Target, a DUF6894 domain-containing protein from Alphaproteobacteria: MPRFFFNVHDGSEHPDAEGTELPDIAAARAYAVRYFGDLLRGDPCAFWNGEEWKMEVTDEAGLLLFSLHFHGVDSPALAPHGPTILI
Starting binder, a nanobody: QVQLVESGGGLVQVGGSLRLSCVVSGSVSDSSIMGWYRQAPGKRREMVADIISEDNIVYAGSVKGRFTISRDNAKKTSYLQMNNVKPEDTGVYYCRLQLLHKYWGQGTQVTVSS

In silico complex, binder last:
């Protein structure tokens, strides 16, 4: 059974040393979404500290298979020193 | 802090049934992925079943159709129903919880007698 490694970056590196056996890549994708969503739900305030959150999923050889990225984007209306409006 | 406690292991005859339970203590989400794993003597730990979500449950090929994983979120409990057991099902069964770290129970022994 193939083994997948779900490596998390939330401002710090959290490598997945153990990995998880799953039957195929479709199961790994579902696992990644559920796991990443649970992490985001658990610490919603930490996300806005300016860090980009990502999860990189590899096989046992370390080959990157897919990644998930989560980031917020503020509109210019929220910028403390927005762009100069005058010409 | 998170703790997992398995129970329900023991001796079962070939073709029989057994139900394992895993109680989770601590602050956990009902969205956290839970699973059951087993280890036979001299072999590495292998996946038996994972509940990825209510609509996405995966099983090892060797147990598909014989074992059923379920959970009761109100009781923070996972169950593994083992039917039509075979000698190759003998081993220590562990529940696992995926948070940022992987959490394991201490394991419960299942022995299938011929």
């Amino acid at each position: 059974m193939p083994r997948f490694f779900f490596n998390v970056h939330d401002g710090s590196e959290h490598p997945d040393a153990e990995g998880t056996e799953l039957p195929d890549i479709a199961a790994a994708r579902a696992y990644a979404v559920r796991y990443f969503g649970d992490l985001l739900r658990g610490d919603p305030c930490a996300f806005w500290n300016g860090e980009e959150w990502k999860m990189e999923v590899t096989d046992e050889a370390g080959l990157l298979l897919f990644s998930l990225h989560f980031h917020g984007v503020d509109s210019p209306a929220l910028a403390p020193h927005g762009p100069t409006i005058l010409i | 802090q998170v703790q997992l406690v398995e129970s329900g292991g023991g001796l079962v005859q070939v073709g029989g049934s057994l139900r394992l339970s895993c109680v989770v203590s601590g602050s956990v989400s009902d969205s956290s992925i839970m699973g059951w794993y087993r280890q036979a003597p001299g072999k590495r730990r292998e996946m038996v079943a994972d509940i990825i979500s209510e609509d996405n449950i995966v099983y090892a090929g060797s147990v598909k159709g014989r074992f059923t994983i379920s959970r009761d979120n109100a009781k923070k409990t996972s169950y593994l129903q083992m039917n039509n057991v075979k000698p190759e099902d003998t081993g220590v069964y562990y529940c696992r919880l995926q948070l940022l770290h992987k959490y394991w129970g201490q394991g419960t022994q299942v022995t299938v007698s011929s």

Where does the nanobody sit? Mostly on one helix of the target, along A30, Y31, R34, Y35, D38 and R41, and on the neighboring loop from D16 to P23. In the starting model, binder residues S29, S31 and S32 in CDR1 hydrogen-bond to target D38, while I33 packs against Y31, R34 and Y35. In CDR3, R96 and Q98 hydrogen-bond around Y31, L100 fills a nonpolar patch of V8, H14 and L39, and K102 pairs with acidic D16. Framework residues M47 and W104 reach M1 and E18. Binder residues are numbered straight along the chain, not by an antibody scheme. All structures and binding effects here are calculated; none has been measured. Each swap below is made on the working design, the best one so far.

Problem: R96, in CDR3, hydrogen-bonds to target T20 and Y31. What does the swap R96G do?

Solution: It is strongly disfavored by the calculation, and the working design stays as it was. The model no longer places the binder reliably, so new contacts can't be read. Glycine has no side chain to replace arginine's hydrogen bonds, which probably accounts for much of the predicted loss.

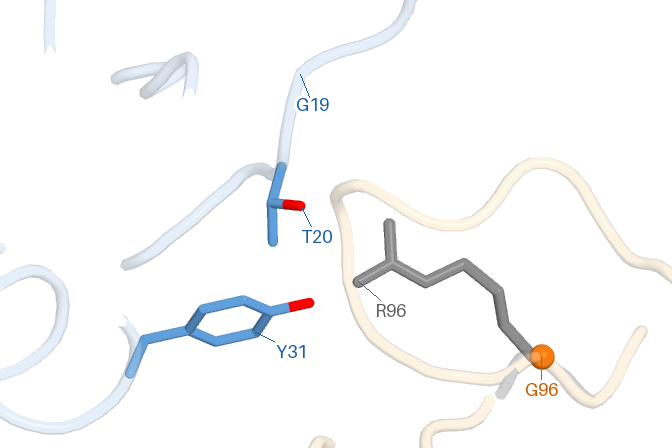
Close-up of R96G laid onto the earlier design's pose, with the old side chain gray, the new one orange and target residues G19, T20 and Y31 blue. Here and below, any dashes link polar atoms that lie close in one sampled model; the text goes by what most predictions agree on, which may be fewer bonds.

Problem: L99, also in CDR3, holds target Y35 through a backbone hydrogen bond. Its side chain has no listed contact. What follows from L99K?

Solution: This design ranks higher, and K99 joins the working design. The backbone hydrogen bond to Y35 remains. The likely benefit is charge: lysine is positive, and acidic D38 lies nearby on the target.

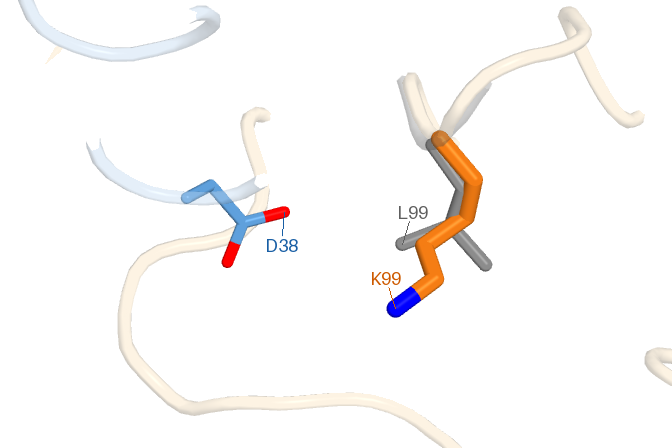
Close-up of L99K, with target residue D38.

Problem: S32 in CDR1 hydrogen-bonds to target D38. How does S32V fare?

Solution: The swap is expected to hurt, so S32 stays. V32 only grazes D38. Valine's side chain is nonpolar and can't hydrogen-bond to the acid, a plausible reason for the lower rank.

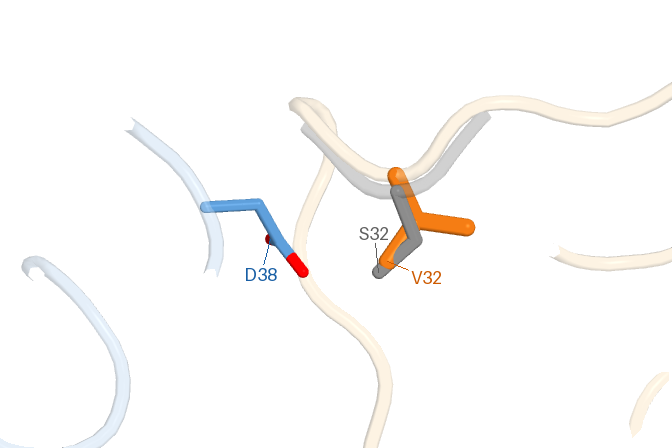
Close-up of S32V, with target residue D38.

Problem: K102, near the end of CDR3, forms a salt bridge with target D16 and lies against E18 and G19. What happens with K102T, which keeps a polar side chain but removes the charge?

Solution: A large predicted loss; the swap is dropped. No dependable binding pose emerges, so the contacts of T102 are unknown. Threonine can't form a salt bridge with D16, and that missing charge pair is the likeliest cause.

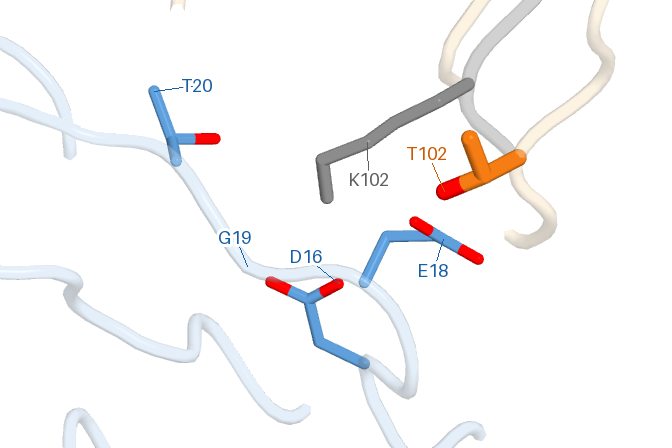
Close-up of K102T, with target residues D16, E18, G19 and T20.

Problem: At the same lysine, with the same contacts to D16, E18 and G19, what does the smaller K102S do?

Solution: It ranks far lower, and K102 is kept. Again the model can't settle on where the binder sits. Serine is polar yet uncharged, so it too would leave D16 without its partner.

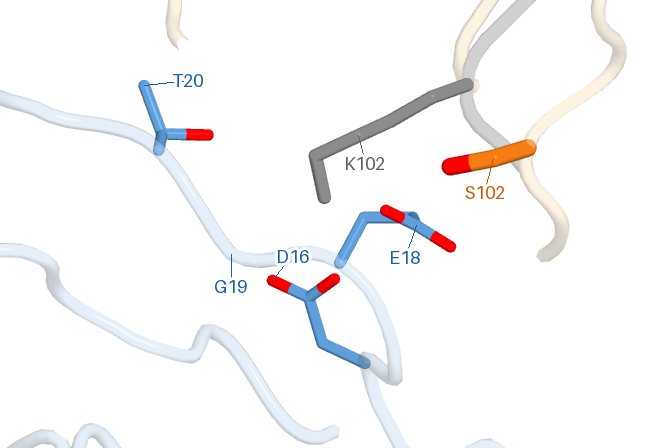
Close-up of K102S, with target residues D16, E18, G19 and T20.

Problem: And K102A, which replaces the lysine that pairs with D16 by a small nonpolar residue?

Solution: The calculation disfavors this design heavily too, and the working design is unchanged. Its pose is also unreliable. Alanine, serine and threonine differ in polarity, but all are shorter than lysine and uncharged, which fits a need for a long positive side chain facing D16 and E18.

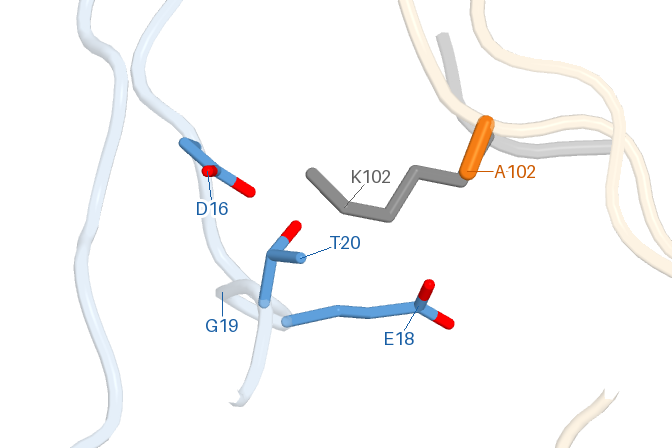
Close-up of K102A, with target residues D16, E18, G19 and T20.

Problem: N56 in CDR2 sits at the edge of the interface, just brushing target A30. What does N56L change?

Solution: It is expected to help, and L56 is carried forward. The contact with A30 remains slight, so the contacts explain little of the gain. A nonpolar side chain may simply suit the area beside alanine better than a polar one.

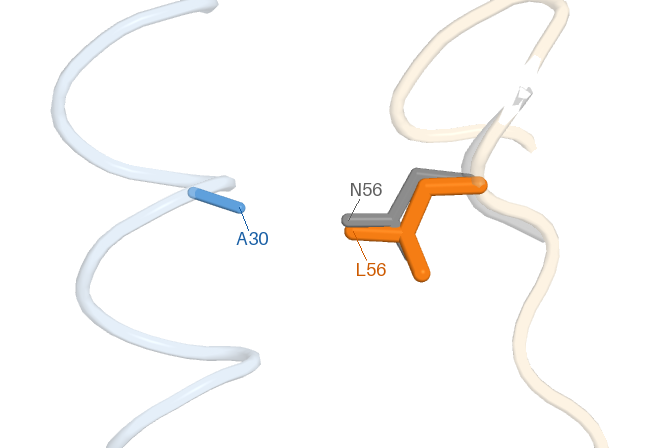
Close-up of N56L, with target residue A30.

Problem: H101 in CDR3 has no steady contact with the target. Does H101E, which adds a negative charge, matter?

Solution: The prediction barely moves, and H101 stays. E101 finds no steady contact either. The working design's model now shows a salt bridge between K99 and target D38, and this variant loses it without a clear change in rank. That bridge may therefore count for less than it seems.

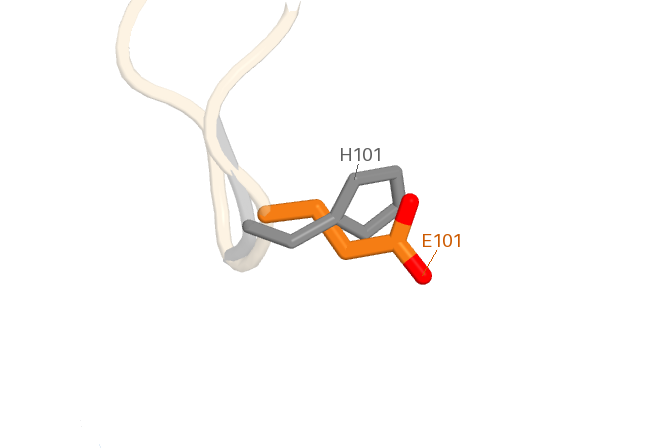
Close-up of H101E, with no target residue close enough to be drawn.

Problem: S32V returns, now with K99 and L56 both in place. S32 still hydrogen-bonds to target D38. Does the new background alter the result?

Solution: No; the design again ranks lower, and S32 is retained. V32 merely skims D38, while S53's packing on R34 and K99's salt bridge with D38 also disappear. Valine's lack of a polar group remains a reasonable explanation in both backgrounds.

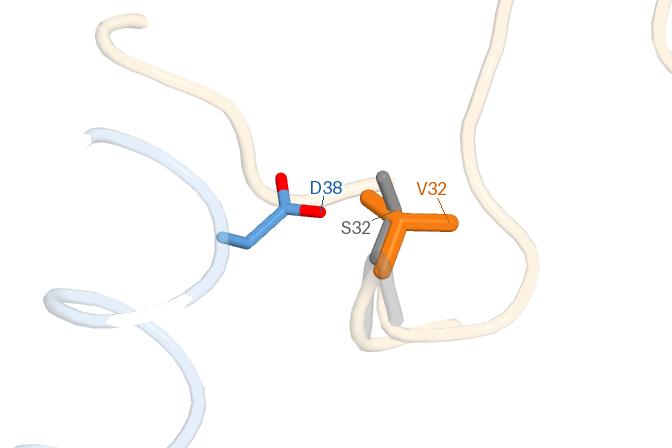
Close-up of S32V, with target residue D38.

Problem: K99 now has a backbone hydrogen bond to target Y35 and a side-chain salt bridge with D38. What if K99L restores the original leucine?

Solution: A predicted loss, so K99 remains. L99 keeps the backbone hydrogen bond but not the salt bridge, and S53 no longer packs on R34. This agrees with the earlier gain from lysine and again points to positive charge near D38 as the probable advantage.

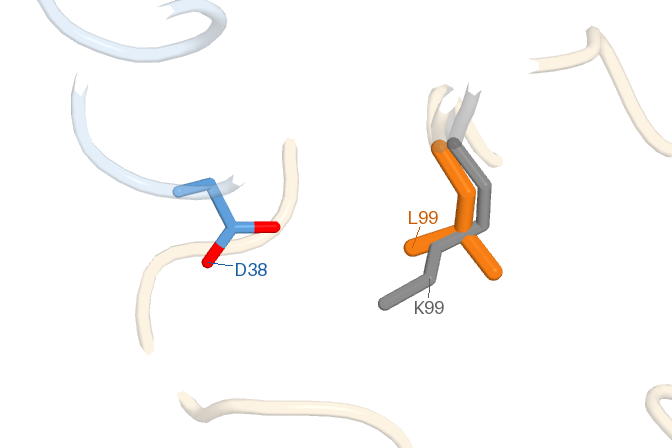
Close-up of K99L, with target residue D38.

Problem: Three swaps come together in L56F/Q98R/K99L. L56 touches target A30 lightly, Q98 hydrogen-bonds to and packs on Y31 and Y35, and K99 contacts Y35 and D38. How does the set perform?

Solution: It ranks far lower and is set aside. With no trustworthy pose, the new contacts stay unknown. K99L alone is predicted to hurt, but less severely, so the rest of the drop presumably comes from F56, R98 or the combination. Nothing here separates them.

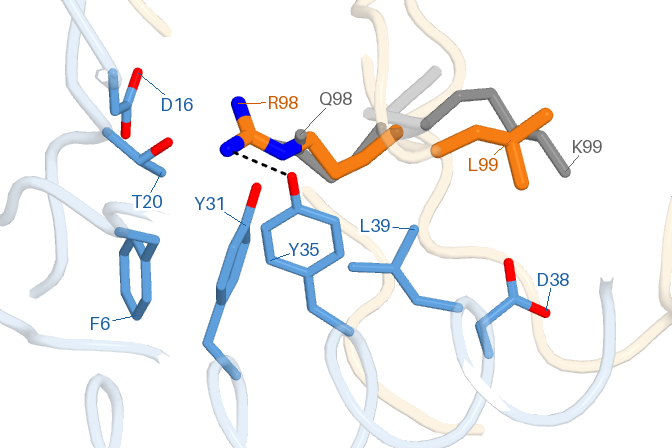
Close-up of Q98R and K99L, with target residues F6, D16, T20, Y31, Y35, D38 and L39.

Problem: What does K99P do where lysine bonds to target Y35 through its backbone and to D38 through its side chain?

Solution: The calculation disfavors it strongly, and K99 stays. The binder can't be placed with confidence. Proline removes the charge, as leucine does, but it also makes the backbone rigid, which may explain why its predicted loss is the larger one.

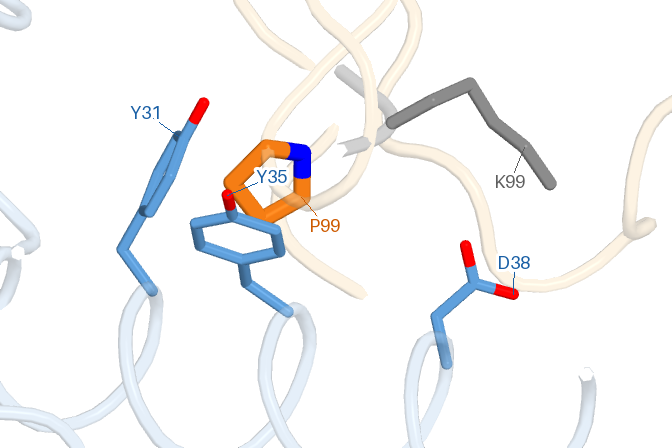
Close-up of K99P laid onto the earlier design's pose, with target residues Y31, Y35 and D38.

Problem: Y59, at the end of CDR2, only just meets target M1. Does Y59F, which removes the hydroxyl group, matter?

Solution: There is no clear predicted change, so Y59 is kept. F59 meets M1 just as lightly. Both residues are aromatic and similar in size, and the hydroxyl seems to add little here.

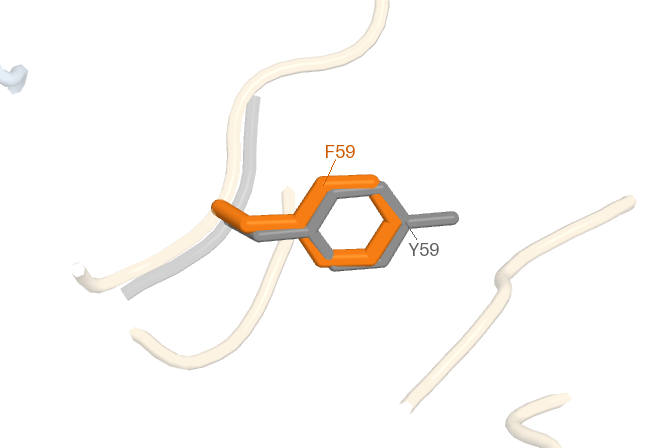
Close-up of Y59F, with no target residue close enough to be drawn.

Problem: Now consider S31T/D50M/E54P. S31 hydrogen-bonds to target D38 and R41 and, through its backbone, to R34. D50 lightly touches T20, E21 and L22, and E54 has no steady contact. What does the trio do?

Solution: A predicted gain, and all three swaps enter the working design. T31 keeps its hydrogen bonds to D38 and R41 and packs on R34 and D38. M50 packs on T20, L22 and Y31, and P54 brushes R34. Binder D30 gains a salt bridge with R41, while K99 loses the one with D38. Replacing a charged residue with nonpolar methionine probably favors packing, but the gain belongs to the set, not to any one swap.

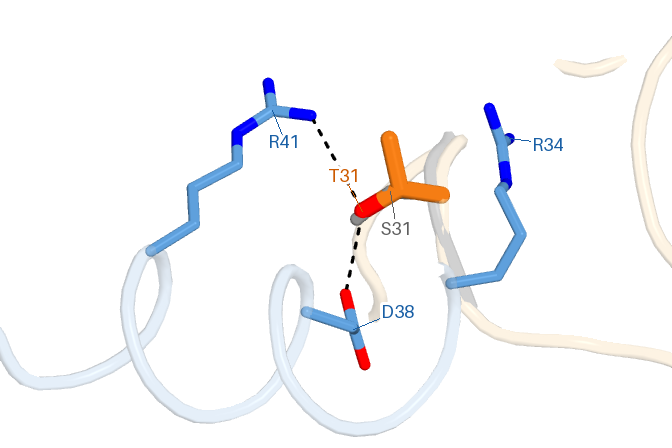
Close-up of S31T, with target residues R34, D38 and R41.

Problem: I57 in CDR2 makes no steady target contact. Is there any effect from I57K?

Solution: The rank stays about level, and I57 remains. K57 doesn't reach the target steadily, though T31 stops packing on D38. A residue that points at nothing on the target has little to gain from a charge.

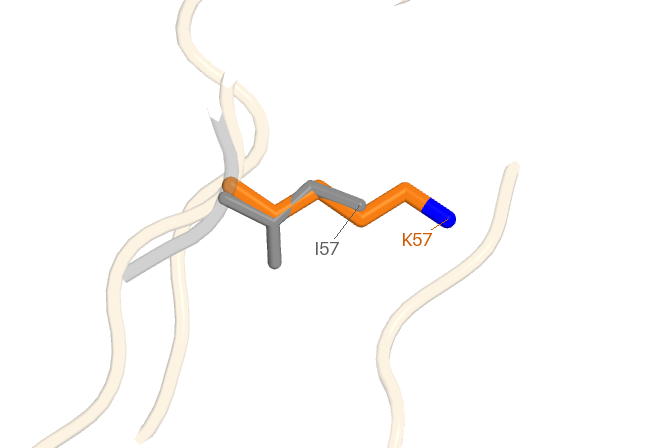
Close-up of I57K, with no target residue close enough to be drawn.

Problem: S53 in CDR2 packs on target R34. What does S53G cost?

Solution: Nothing clear; the prediction is essentially unchanged, and S53 is kept. G53 only grazes R34, and T31 loses its packing on R34 and D38, but K99 regains its salt bridge with D38. These shifts may offset one another.

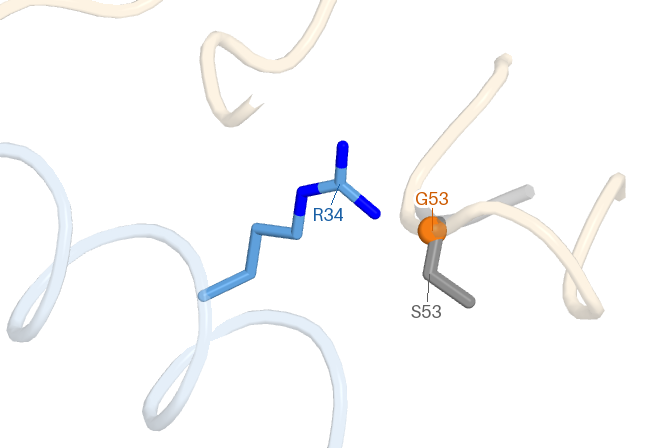
Close-up of S53G, with target residue R34.

Problem: S29Y/T31V/I52P alters two CDR1 residues and one in CDR2. S29 hydrogen-bonds to target D38, T31 to D38 and R41, and I52 packs on A30 and Y31 with a backbone hydrogen bond to R34. What is the result?

Solution: This design ranks far lower, and none of its swaps is kept. Y29 loses steady contact, V31 only skims D38 and R41, and P52 packs on Y31 alone. New packing by P54 on R34 and L56 on A27 doesn't compensate. Lost hydrogen bonding is a likely contributor, but the three effects can't be separated.

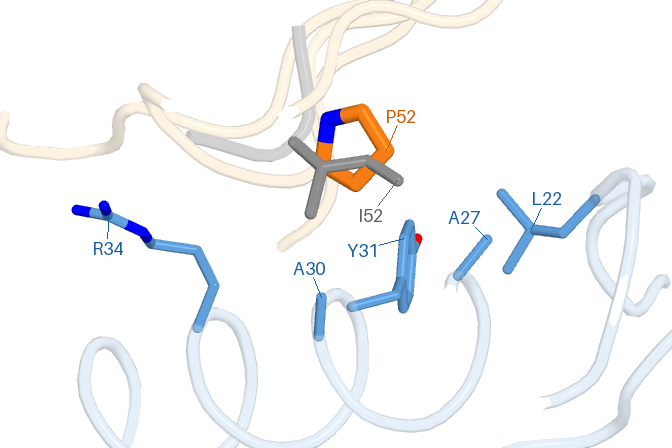
Close-up of I52P, with target residues L22, A27, A30, Y31 and R34.

Problem: What of I52Y on its own, at the isoleucine that packs on target A30 and Y31?

Solution: A large predicted loss, and I52 stays. The model gives no reliable position for the binder. Tyrosine is much bulkier than isoleucine and may not fit the space beside A30 and Y31.

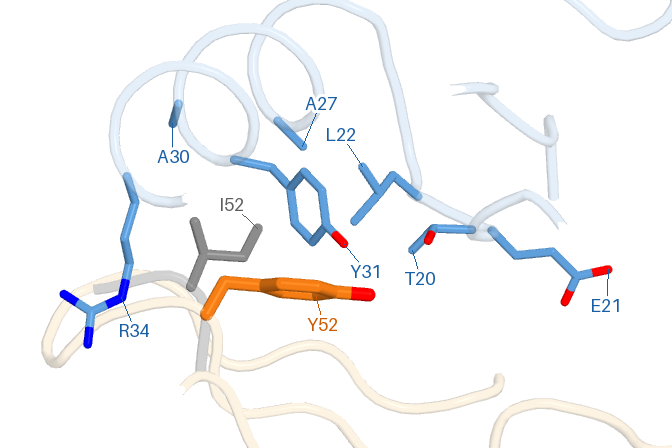
Close-up of I52Y, with target residues T20, E21, L22, A27, A30, Y31 and R34.

The best design overall is therefore the one that took on S31T/D50M/E54P, with L99K and N56L already in place. It ranks far above the starting binder in the calculation.

Final binder: QVQLVESGGGLVQVGGSLRLSCVVSGSVSDTSIMGWYRQAPGKRREMVAMIISPDLIVYAGSVKGRFTISRDNAKKTSYLQMNNVKPEDTGVYYCRLQKLHKYWGQGTQVTVSS

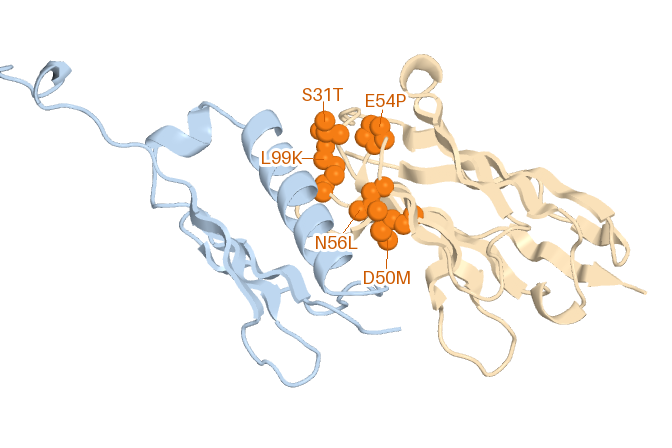
The whole final complex, with the target pale blue, the binder pale orange and the side chains that differ from the start shown as orange spheres.

What does this target want from a binder? The predictions favor a long positive side chain at 102, facing D16 and E18; none of three small uncharged residues serves there. They favor keeping R96 for its hydrogen bonds to T20 and Y31, at least over glycine. Near D38, they favor serine over valine at 32 and lysine over leucine at 99, with proline worst at 99. Lysine's advantage doesn't depend on a visible salt bridge in every model.

Beside A30 and Y31, isoleucine at 52 is the safe choice: tyrosine fares badly alone, and proline does so within a set. Leucine at 56 is preferred to asparagine, though its contact is slight. Threonine at 31, methionine at 50 and proline at 54 are favored together, with their separate shares unknown. Positions 53, 57, 59 and 101 tolerate the single swaps tried, so they offer room for other needs. I33, M47, L100 and W104 also line the modelled interface, but no swap tests them.